Scientist: A loop arginine stands out at this site, with nonpolar antibody side chains against it and a like charge nearby. It belongs to our target, a 4Fe-4S ferredoxin-type domain-containing protein from Chloroflexota, and the binder is an antibody Fv.

The target sequence is: MALPTILVDDEKCHDPLSCRKCLLVCPTRVLGLGTSVGPEKFKQIDPAFFVVRGVRFQFCTGCDKCVEVCPTHAIQISFDGGKVA

The starting design is: VH: QVQLQQSGPRLVRPSQTLSLTCAISGDSVSKEFVIWSWIRQSPSRGLEWLGRTNYLAKWFNDYAVSVKSRITVNPDTSRNQFTLQLNSVTPEDTALYYCARDDDEDLFIDPYYFAYWGQGTLVTVSS VL: QSALTQPASVSGSPGQSITISCTGTSSDVGSLYFLNWYQQHPDKAPKVLLYEVSKRPSGVSSRFSGSKSGNTASLTISGLQAEDQADYHCSSLGSGGTVVFGGGTKLTVL

Predicted starting complex, target first:
């Protein structure tokens, strides 16, 4: 079984804190919030510092609910057989 | 304050359909970012999660594998409730049935635990 | 037969500390993903005690703590009180997106 790769276009997903739909819809909670900056710069909450990532990609079932719910179409799921594509 | 009030029959014959209702007060069934679930409990099987419904621009459902072929969980926005329908019941479906909702307290973390529960409905499946 | 295994019962005396275990016995739940603990008194619905292994919701006593090592999570109740006598259930997210509960543990306070 090929391993899933979850790609998020950060230009399309520009305010993940306000949206959060993909985080909730995922039945296995694969998607999570990360930061685009290191801990030293993360002294204040700034919406621009947050990104969505497949932080638990190993639990992805390929159901596409996150793709379906995303209002800006920022998410793609692909399978590459566990190799660098 | 969110409250869940259950109703439905307590006796169902084998092969029939079990239908239960969970009426919601203090919140809307179509509130985004919350999850409405059905869970049952029996001495032999303990707690079993059956399925859920949630609204995120549209309705999504997920069901336990063990009942997926027989279960439907439906929201009813006009009555502010959600229902469980379990087809083709057998005596193994005898249980105390609960409706439940997750916690929506923390917007930065996506916790997934059942914060609100109905009082339970004991359903017996027997001839 | 749950994929999350708990002892059927544990007991302790007031003032003691006790630990209840929850072990994932299959690949589906062995990582104890989104591991929660619930307390259930007789004739009442479960009430969440801990979520994500060790986090406490508002209003839950600090006498309740949680930990995880490998495929086993532990709920520890310190300063045991008579009101702690109840059933305790763990739960986890399975790999298929379902919620899995442990078989439950009856705690008796002697």
């Amino acid at each position: 079984m090929a391993l899933p790769t979850i790609l998020v276009d950060d230009e399309k997903c520009h305010d993940p804190l306000s949206c959060r739909k993909c985080l909730l819809v995922c039945p296995t909670r694969v998607l999570g919030l990360g930061t685009s900056v290191g801990p030293e710069k993360f002294k204040q909450i700034d919406p621009a510092f947050f990104v969505v990532r497949g932080v638990r990609f190993q639990f992805c079932t390929g159901c596409d609910k996150c793709v379906e719910v995303c209002p800006t179409h920022a998410i793609q799921i692909s399978f590459d057989g566990g190799k660098v594509a | 304050q969110v409250q869940l009030q259950q109703s439905g029959p307590r006796l169902v014959r084998p092969s029939q359909t079990l239908s239960l209702t969970c009426a919601i007060s203090g919140d809307s069934v179509s509130k985004e970012f919350v999850i409405w679930s059905w869970i049952r409990q029996s001495p032999s099987r303990g707690l079993e999660w059956l399925g859920r419904t949630n609204y995120l621009a549209k309705w999504f459902n997920d069901y336990a594998v063990s009942v997926k072929s027989r279960i439907t969980v439906n929201p009813d926005t006009s009555r502010n409730q959600f229902t469980l329908q379990l087809n083709s019941v057998t005596p193994e479906d005898t249980a105390l049935y609960y409706c439940a909702r997750d916690d929506d307290e923390d917007l930065f973390i996506d916790p997934y635990y059942f914060a609100y529960w109905g009082q339970g409905t004991l359903v017996t499946v027997s001839s | 037969q749950s994929a999350l295994t708990q002892p059927a019962s544990v007991s302790g005396s007031p003032g003691q500390s006790i630990t209840i275990s929850c072990t994932g016995t299959s690949s589906d739940v062995g990582s104890l993903y989104f591991l929660n603990w619930y307390q259930q008194h007789p004739d009442k619905a479960p009430k969440v005690l801990l979520y994500e292994v060790s986090k406490r919701p508002s209003g839950v006593s600090s006498r309740f703590s949680g930990s995880k090592s490998g495929n086993t999570a532990s709920l520890t109740i310190s300063g045991l009180q008579a009101e702690d006598q109840a059933d305790y259930h763990c739960s986890s997210l399975g790999s298929g997106g379902t919620v899995v509960f442990g078989g439950g543990t009856k705690l008796t306070v002697l």

How do they fit together?

Colleague: All the structures and outcomes here are computed predictions, and none is a laboratory measurement. Numbering is sequential along each chain, and antibody residues are marked heavy or light. Your arginine is target Arg29, which meets light Tyr33, Phe34 and Leu93 and lies close to heavy Arg52. The heavy chain covers target Leu24 and Val25 and forms salt bridges with target Lys21, Lys65 and Glu68.

Scientist: What does heavy F33D do in CDR-H1?

Colleague: It ranks about level with the start, which stays the best design so far. Heavy Phe33 rests against target Cys19, Arg20, Lys21 and Leu24, whereas aspartate only grazes Leu24. Heavy Phe108 also leaves target Leu17. The contacts don't explain why these losses cost so little.

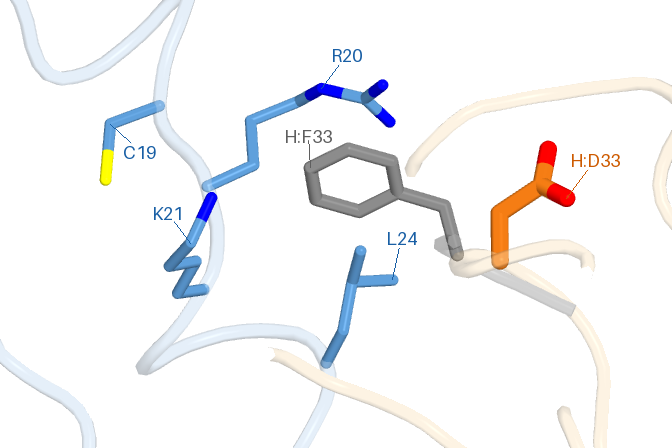
Heavy F33D is shown with the old side chain gray, the new one orange, and target Cys19, Arg20, Lys21 and Leu24 blue. Throughout, dashed lines are the polar contacts of just the one model drawn; the description keeps to bonds found in a majority of the models.

Scientist: And heavy F108K, in CDR-H3?

Colleague: The ranking hardly moves. The ring's contact with target Leu17 gives way to a lysine brushing target Arg20, and light Tyr33 loses hydrogen bonds to target Arg29 and Arg56. New packing may compensate, with heavy Ile109 on target Leu23 and light Phe34 on target Arg56.

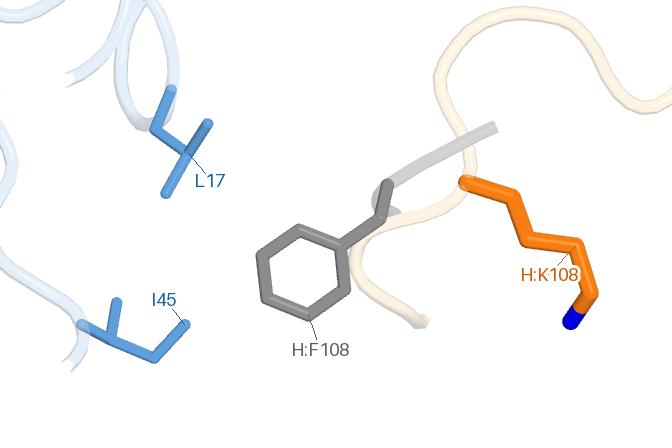
Heavy F108K appears with target Leu17 and Ile45.

Scientist: How does heavy N61Q fare in CDR-H2?

Colleague: It ranks worse. Heavy Asn61 has a backbone hydrogen bond to target Lys65. The longer glutamine cannot be placed reliably in the prediction, so the cause is unclear.

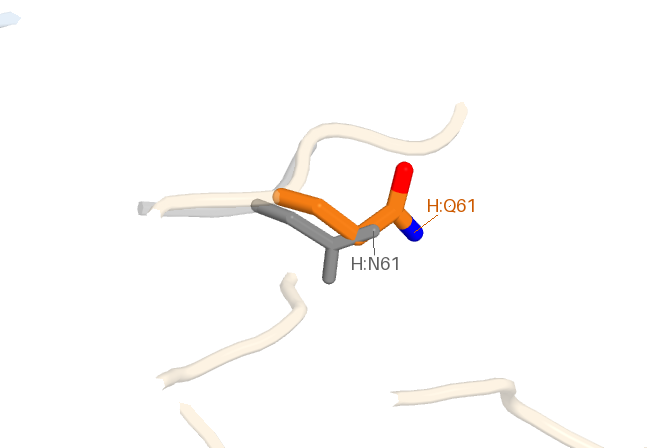
Heavy N61Q is shown with no target residue near enough to draw.

Scientist: What about heavy L107Y, in CDR-H3?

Colleague: That variant comes out behind in the prediction. Leucine only skims target Arg20, and the tyrosine's position is too uncertain to support an explanation.

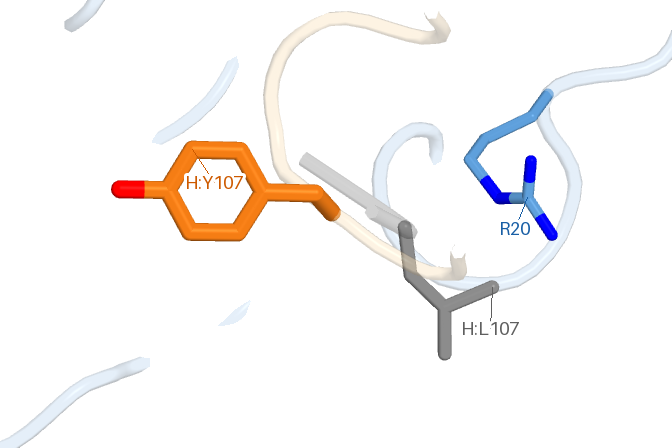
Heavy L107Y is drawn with target Arg20.

Scientist: What happens with heavy N61H?

Colleague: It ranks about the same as the start. The backbone hydrogen bond to target Lys65 survives, though light Leu93 slips off target Arg29. A backbone bond may not need asparagine, but the glutamine result suggests the side chain still matters.

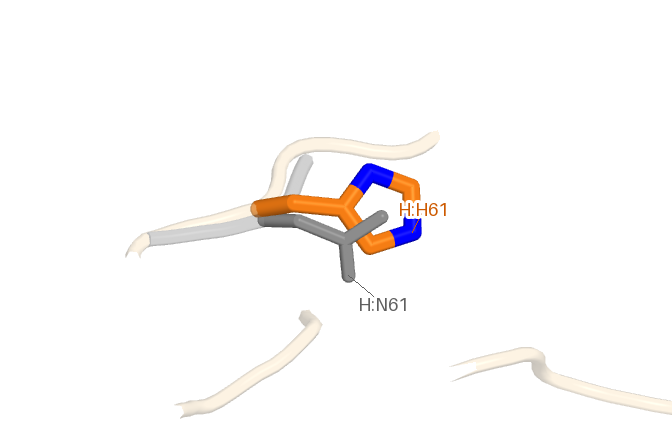
Heavy N61H appears without any target residue in drawing range.

Scientist: And light Y33L, in CDR-L1?

Colleague: It comes out roughly even. Tyrosine hydrogen-bonds to target Arg56 and the backbone of Thr28 and Arg29, and lies against Arg29, Arg56 and Phe59. Leucine keeps only the packing on Arg56 and Phe59, while heavy Ile109 gains target Leu23. Nonpolar contact may be enough here.

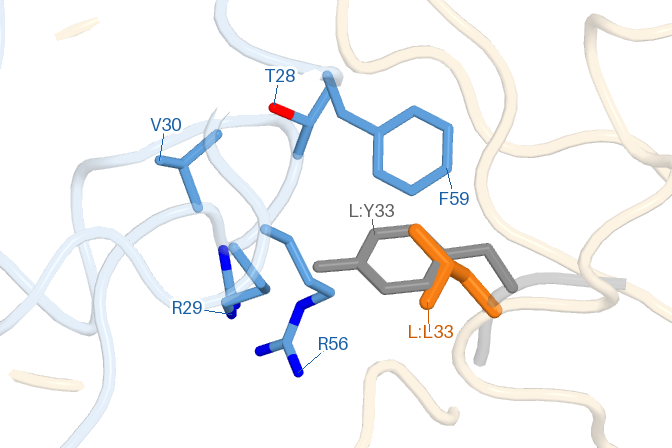
Light Y33L is shown with target Thr28, Arg29, Val30, Arg56 and Phe59.

Scientist: What does light G97D do in CDR-L3?

Colleague: It ranks far higher and becomes the best design so far. Glycine lightly touches target Pro27 and Thr28, and aspartate merely grazes Pro27, so direct contacts don't explain it. Elsewhere, heavy Arg52 gains a hydrogen bond to the target Val25 backbone, light Phe34 meets target Arg56, and light Leu93 meets target Phe59. Heavy Glu32 loses its salt bridge to target Lys21, and light Tyr33 its hydrogen bonds to target Arg29 and Arg56. Replacing a flexible glycine may reshape the loop and shift the whole fit.

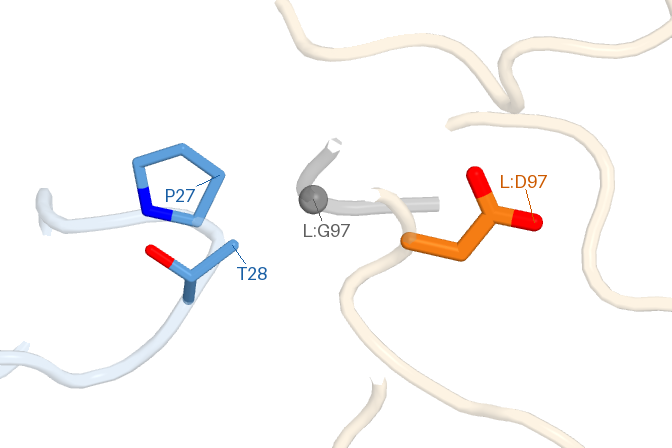
Light G97D is drawn beside target Pro27 and Thr28.

Scientist: With that carried forward, how does light G94F fare in the same loop?

Colleague: It ranks lower. Like glycine, the ring makes only glancing contact with target Thr28 and Phe59. Light Thr98 loses its hydrogen bond to the target Pro27 backbone, while heavy Tyr112 gains one there and heavy Pro111 meets target Arg29. The added bulk may disturb the loop.

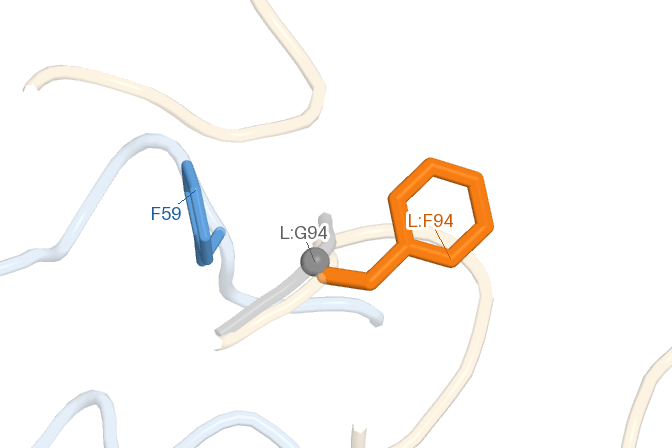
Light G94F appears with target Phe59.

Scientist: What about heavy F33Y?

Colleague: It comes out ahead in the prediction and is kept. The ring still lies against target Arg20, Lys21 and Leu24, and now hydrogen-bonds to Lys21 and the Cys19 backbone. Since removing the ring made little difference earlier, the gain probably comes from tyrosine's hydroxyl being held within reach of polar partners.

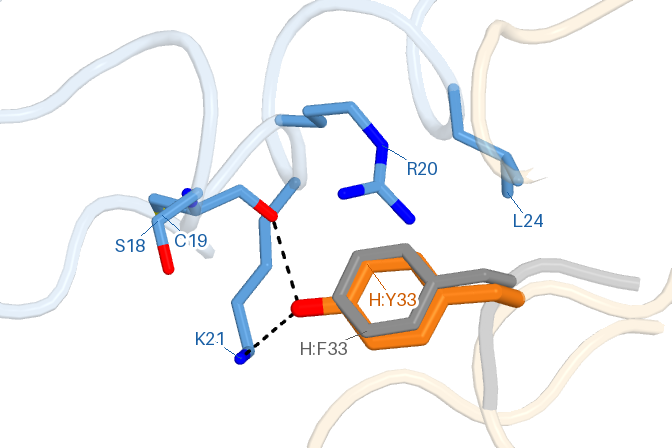
Heavy F33Y is shown with target Ser18, Cys19, Arg20, Lys21 and Leu24.

Scientist: And light F34I, in CDR-L1?

Colleague: This variant ranks worse. Phenylalanine spans target Arg29 and Arg56, but isoleucine reaches only Arg29. A broad aromatic face can pair well with arginine's flat, charged group, which may be what isoleucine lacks.

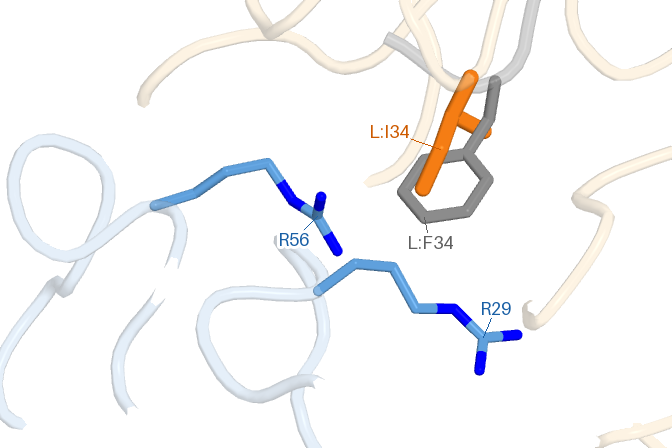
Light F34I is drawn with target Arg29 and Arg56.

Scientist: What happens with light Y33R?

Colleague: It falls behind in the prediction. Tyrosine leans on target Arg56 and Phe59, while arginine finds no lasting contact. Light Leu93 also loses target Phe59, though heavy Tyr33 gains packing on target Cys19. Leucine is tolerated here in the starting design, so the likely trouble is positive charge near the target's arginines.

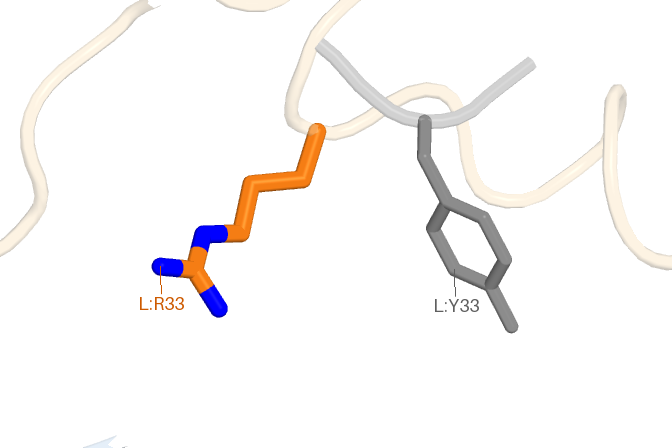
Light Y33R is shown with the old binder laid onto the new pose and no target residue near enough to draw.

Scientist: How does light T98M do in CDR-L3?

Colleague: Its rank is essentially unchanged, so threonine stays. Methionine gives up the hydrogen bond to the target Pro27 backbone and only brushes that residue, suggesting the bond is dispensable.

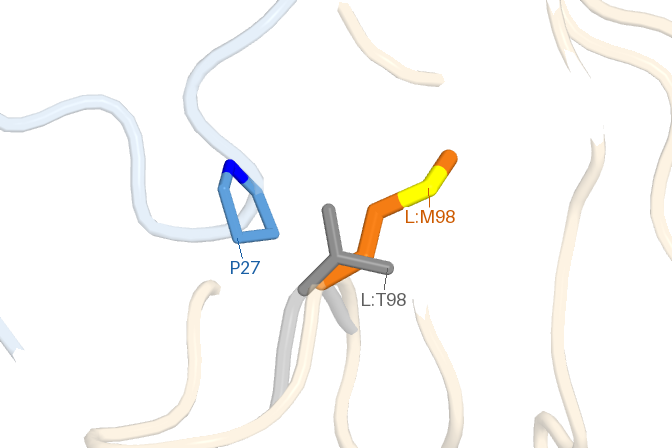
Light T98M appears beside target Pro27.

Scientist: And heavy Y112L, in CDR-H3?

Colleague: It ranks level with the best design so far. Tyrosine sits against target Leu24 and Arg29, whereas leucine scarcely reaches Arg29. That packing seems to contribute little.

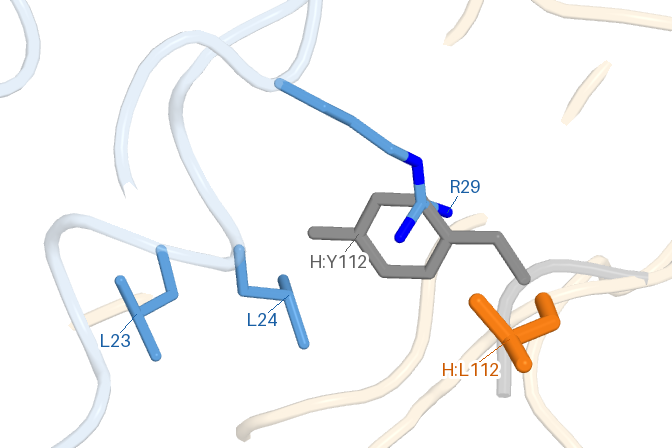
Heavy Y112L is drawn with target Leu23, Leu24 and Arg29.

Scientist: What does heavy N54I do in CDR-H2?

Colleague: It ranks better, and the mutation is carried forward. Asparagine hardly meets target Leu24, but isoleucine settles against it, and heavy Asp110 now does too. A branched hydrocarbon probably covers this helix leucine better than a polar amide can.

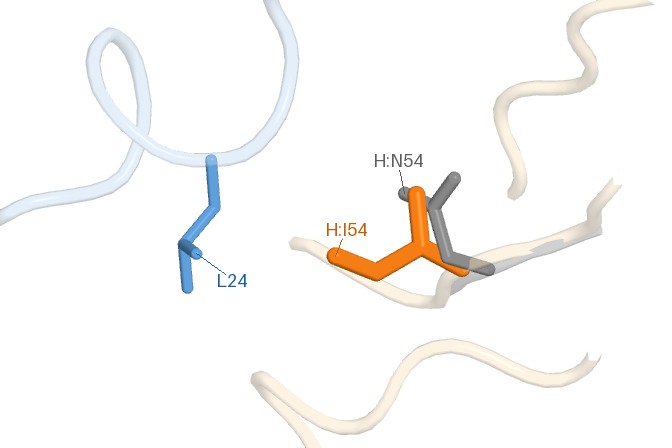
Heavy N54I is shown with target Leu24.

Scientist: What about heavy P111Y, in CDR-H3?

Colleague: The prediction puts it about even. Proline skims target Arg29, and tyrosine has no consistent partner. Heavy Asp110 loses its packing on target Leu24, as does light Ser95 on target Phe59, at no evident cost.

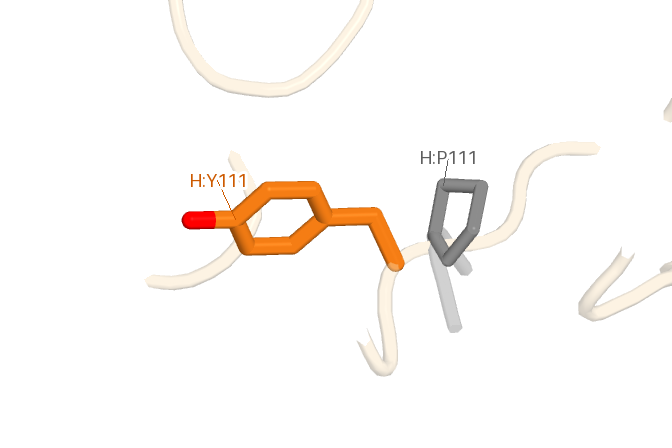
Heavy P111Y appears with no target residue close enough to show.

Scientist: And light S95G, in CDR-L3?

Colleague: It ranks much the same, so serine remains. Serine rests on target Phe59, while glycine only grazes Thr28 and Phe59. This small contact appears to carry little weight.

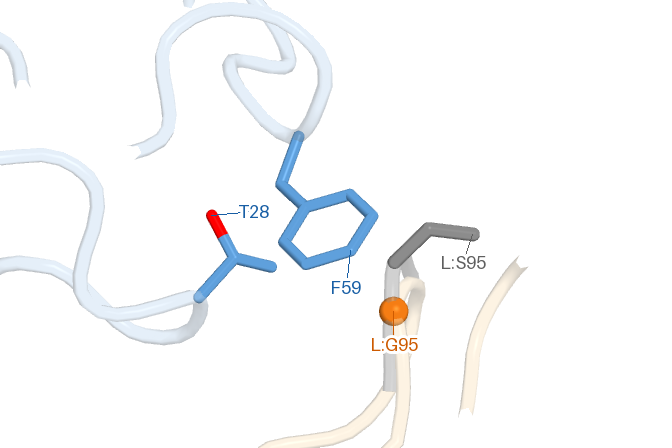
Light S95G is drawn with target Thr28 and Phe59.

Scientist: How does heavy L107E fare?

Colleague: It comes out neither ahead nor behind. Neither leucine nor glutamate holds a stable contact with the target, which may be why the charge is tolerated. That leaves tyrosine's earlier drop unexplained.

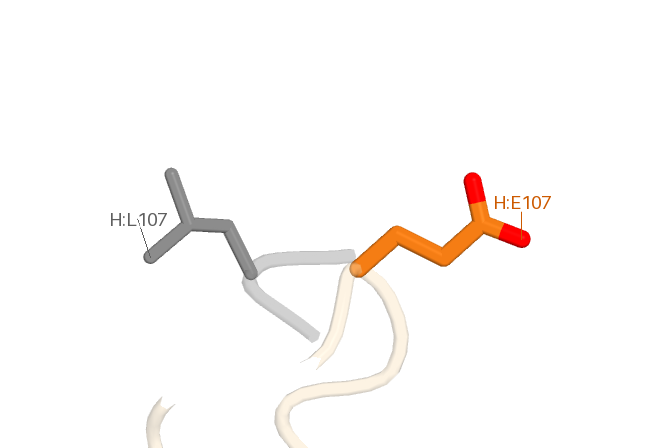
Heavy L107E is shown with the old binder laid onto the new pose and no target residue in drawing range.

Scientist: Which design ranks highest overall?

Colleague: The one combining heavy F33Y/N54I with light G97D. It ranks far better than the start, and its interface is predicted with confidence.

Its sequence is: VH: QVQLQQSGPRLVRPSQTLSLTCAISGDSVSKEYVIWSWIRQSPSRGLEWLGRTIYLAKWFNDYAVSVKSRITVNPDTSRNQFTLQLNSVTPEDTALYYCARDDDEDLFIDPYYFAYWGQGTLVTVSS VL: QSALTQPASVSGSPGQSITISCTGTSSDVGSLYFLNWYQQHPDKAPKVLLYEVSKRPSGVSSRFSGSKSGNTASLTISGLQAEDQADYHCSSLGSGDTVVFGGGTKLTVL

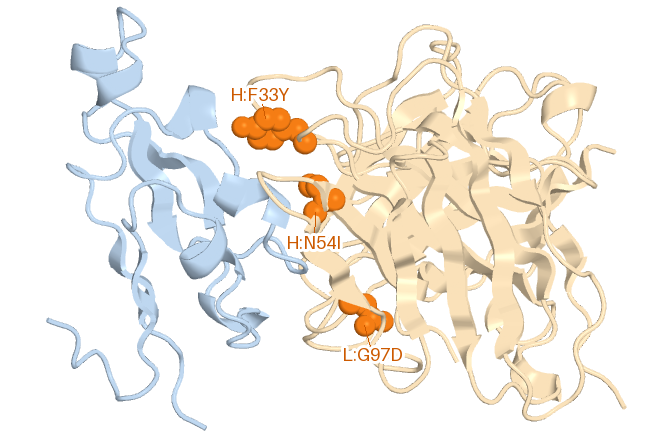
The whole final complex shows the target in pale blue, the binder in pale orange, and side chains that differ from the start as orange spheres.

Scientist: So what does this target want from a binder?

Colleague: The predictions favor nonpolar cover over target Leu24 and Val25, supplied by heavy Ile54, Leu56 and Phe60. Beside it, they favor heavy Tyr33, which both packs and hydrogen-bonds. Heavy Arg52 bonds to the backbone of that patch, and salt bridges surround it: heavy Glu32, Lys58, Asp62 and Asp110 pair with target Lys21, Glu68, Lys65 and Arg20, respectively. Of these positions, only heavy 33 and 54 are tested by mutation.

Around target Arg29, Arg56 and Phe59, the predictions favor an aromatic ring at light 34 and an uncharged side chain that can pack at light 33. Aspartate in place of glycine at light 97 gives the largest gain, apparently indirectly.

They disfavor arginine at light 33, isoleucine at light 34 and a bulky ring at light 94. Glutamine at heavy 61 and tyrosine at heavy 107 also rank lower, for reasons the contacts leave open.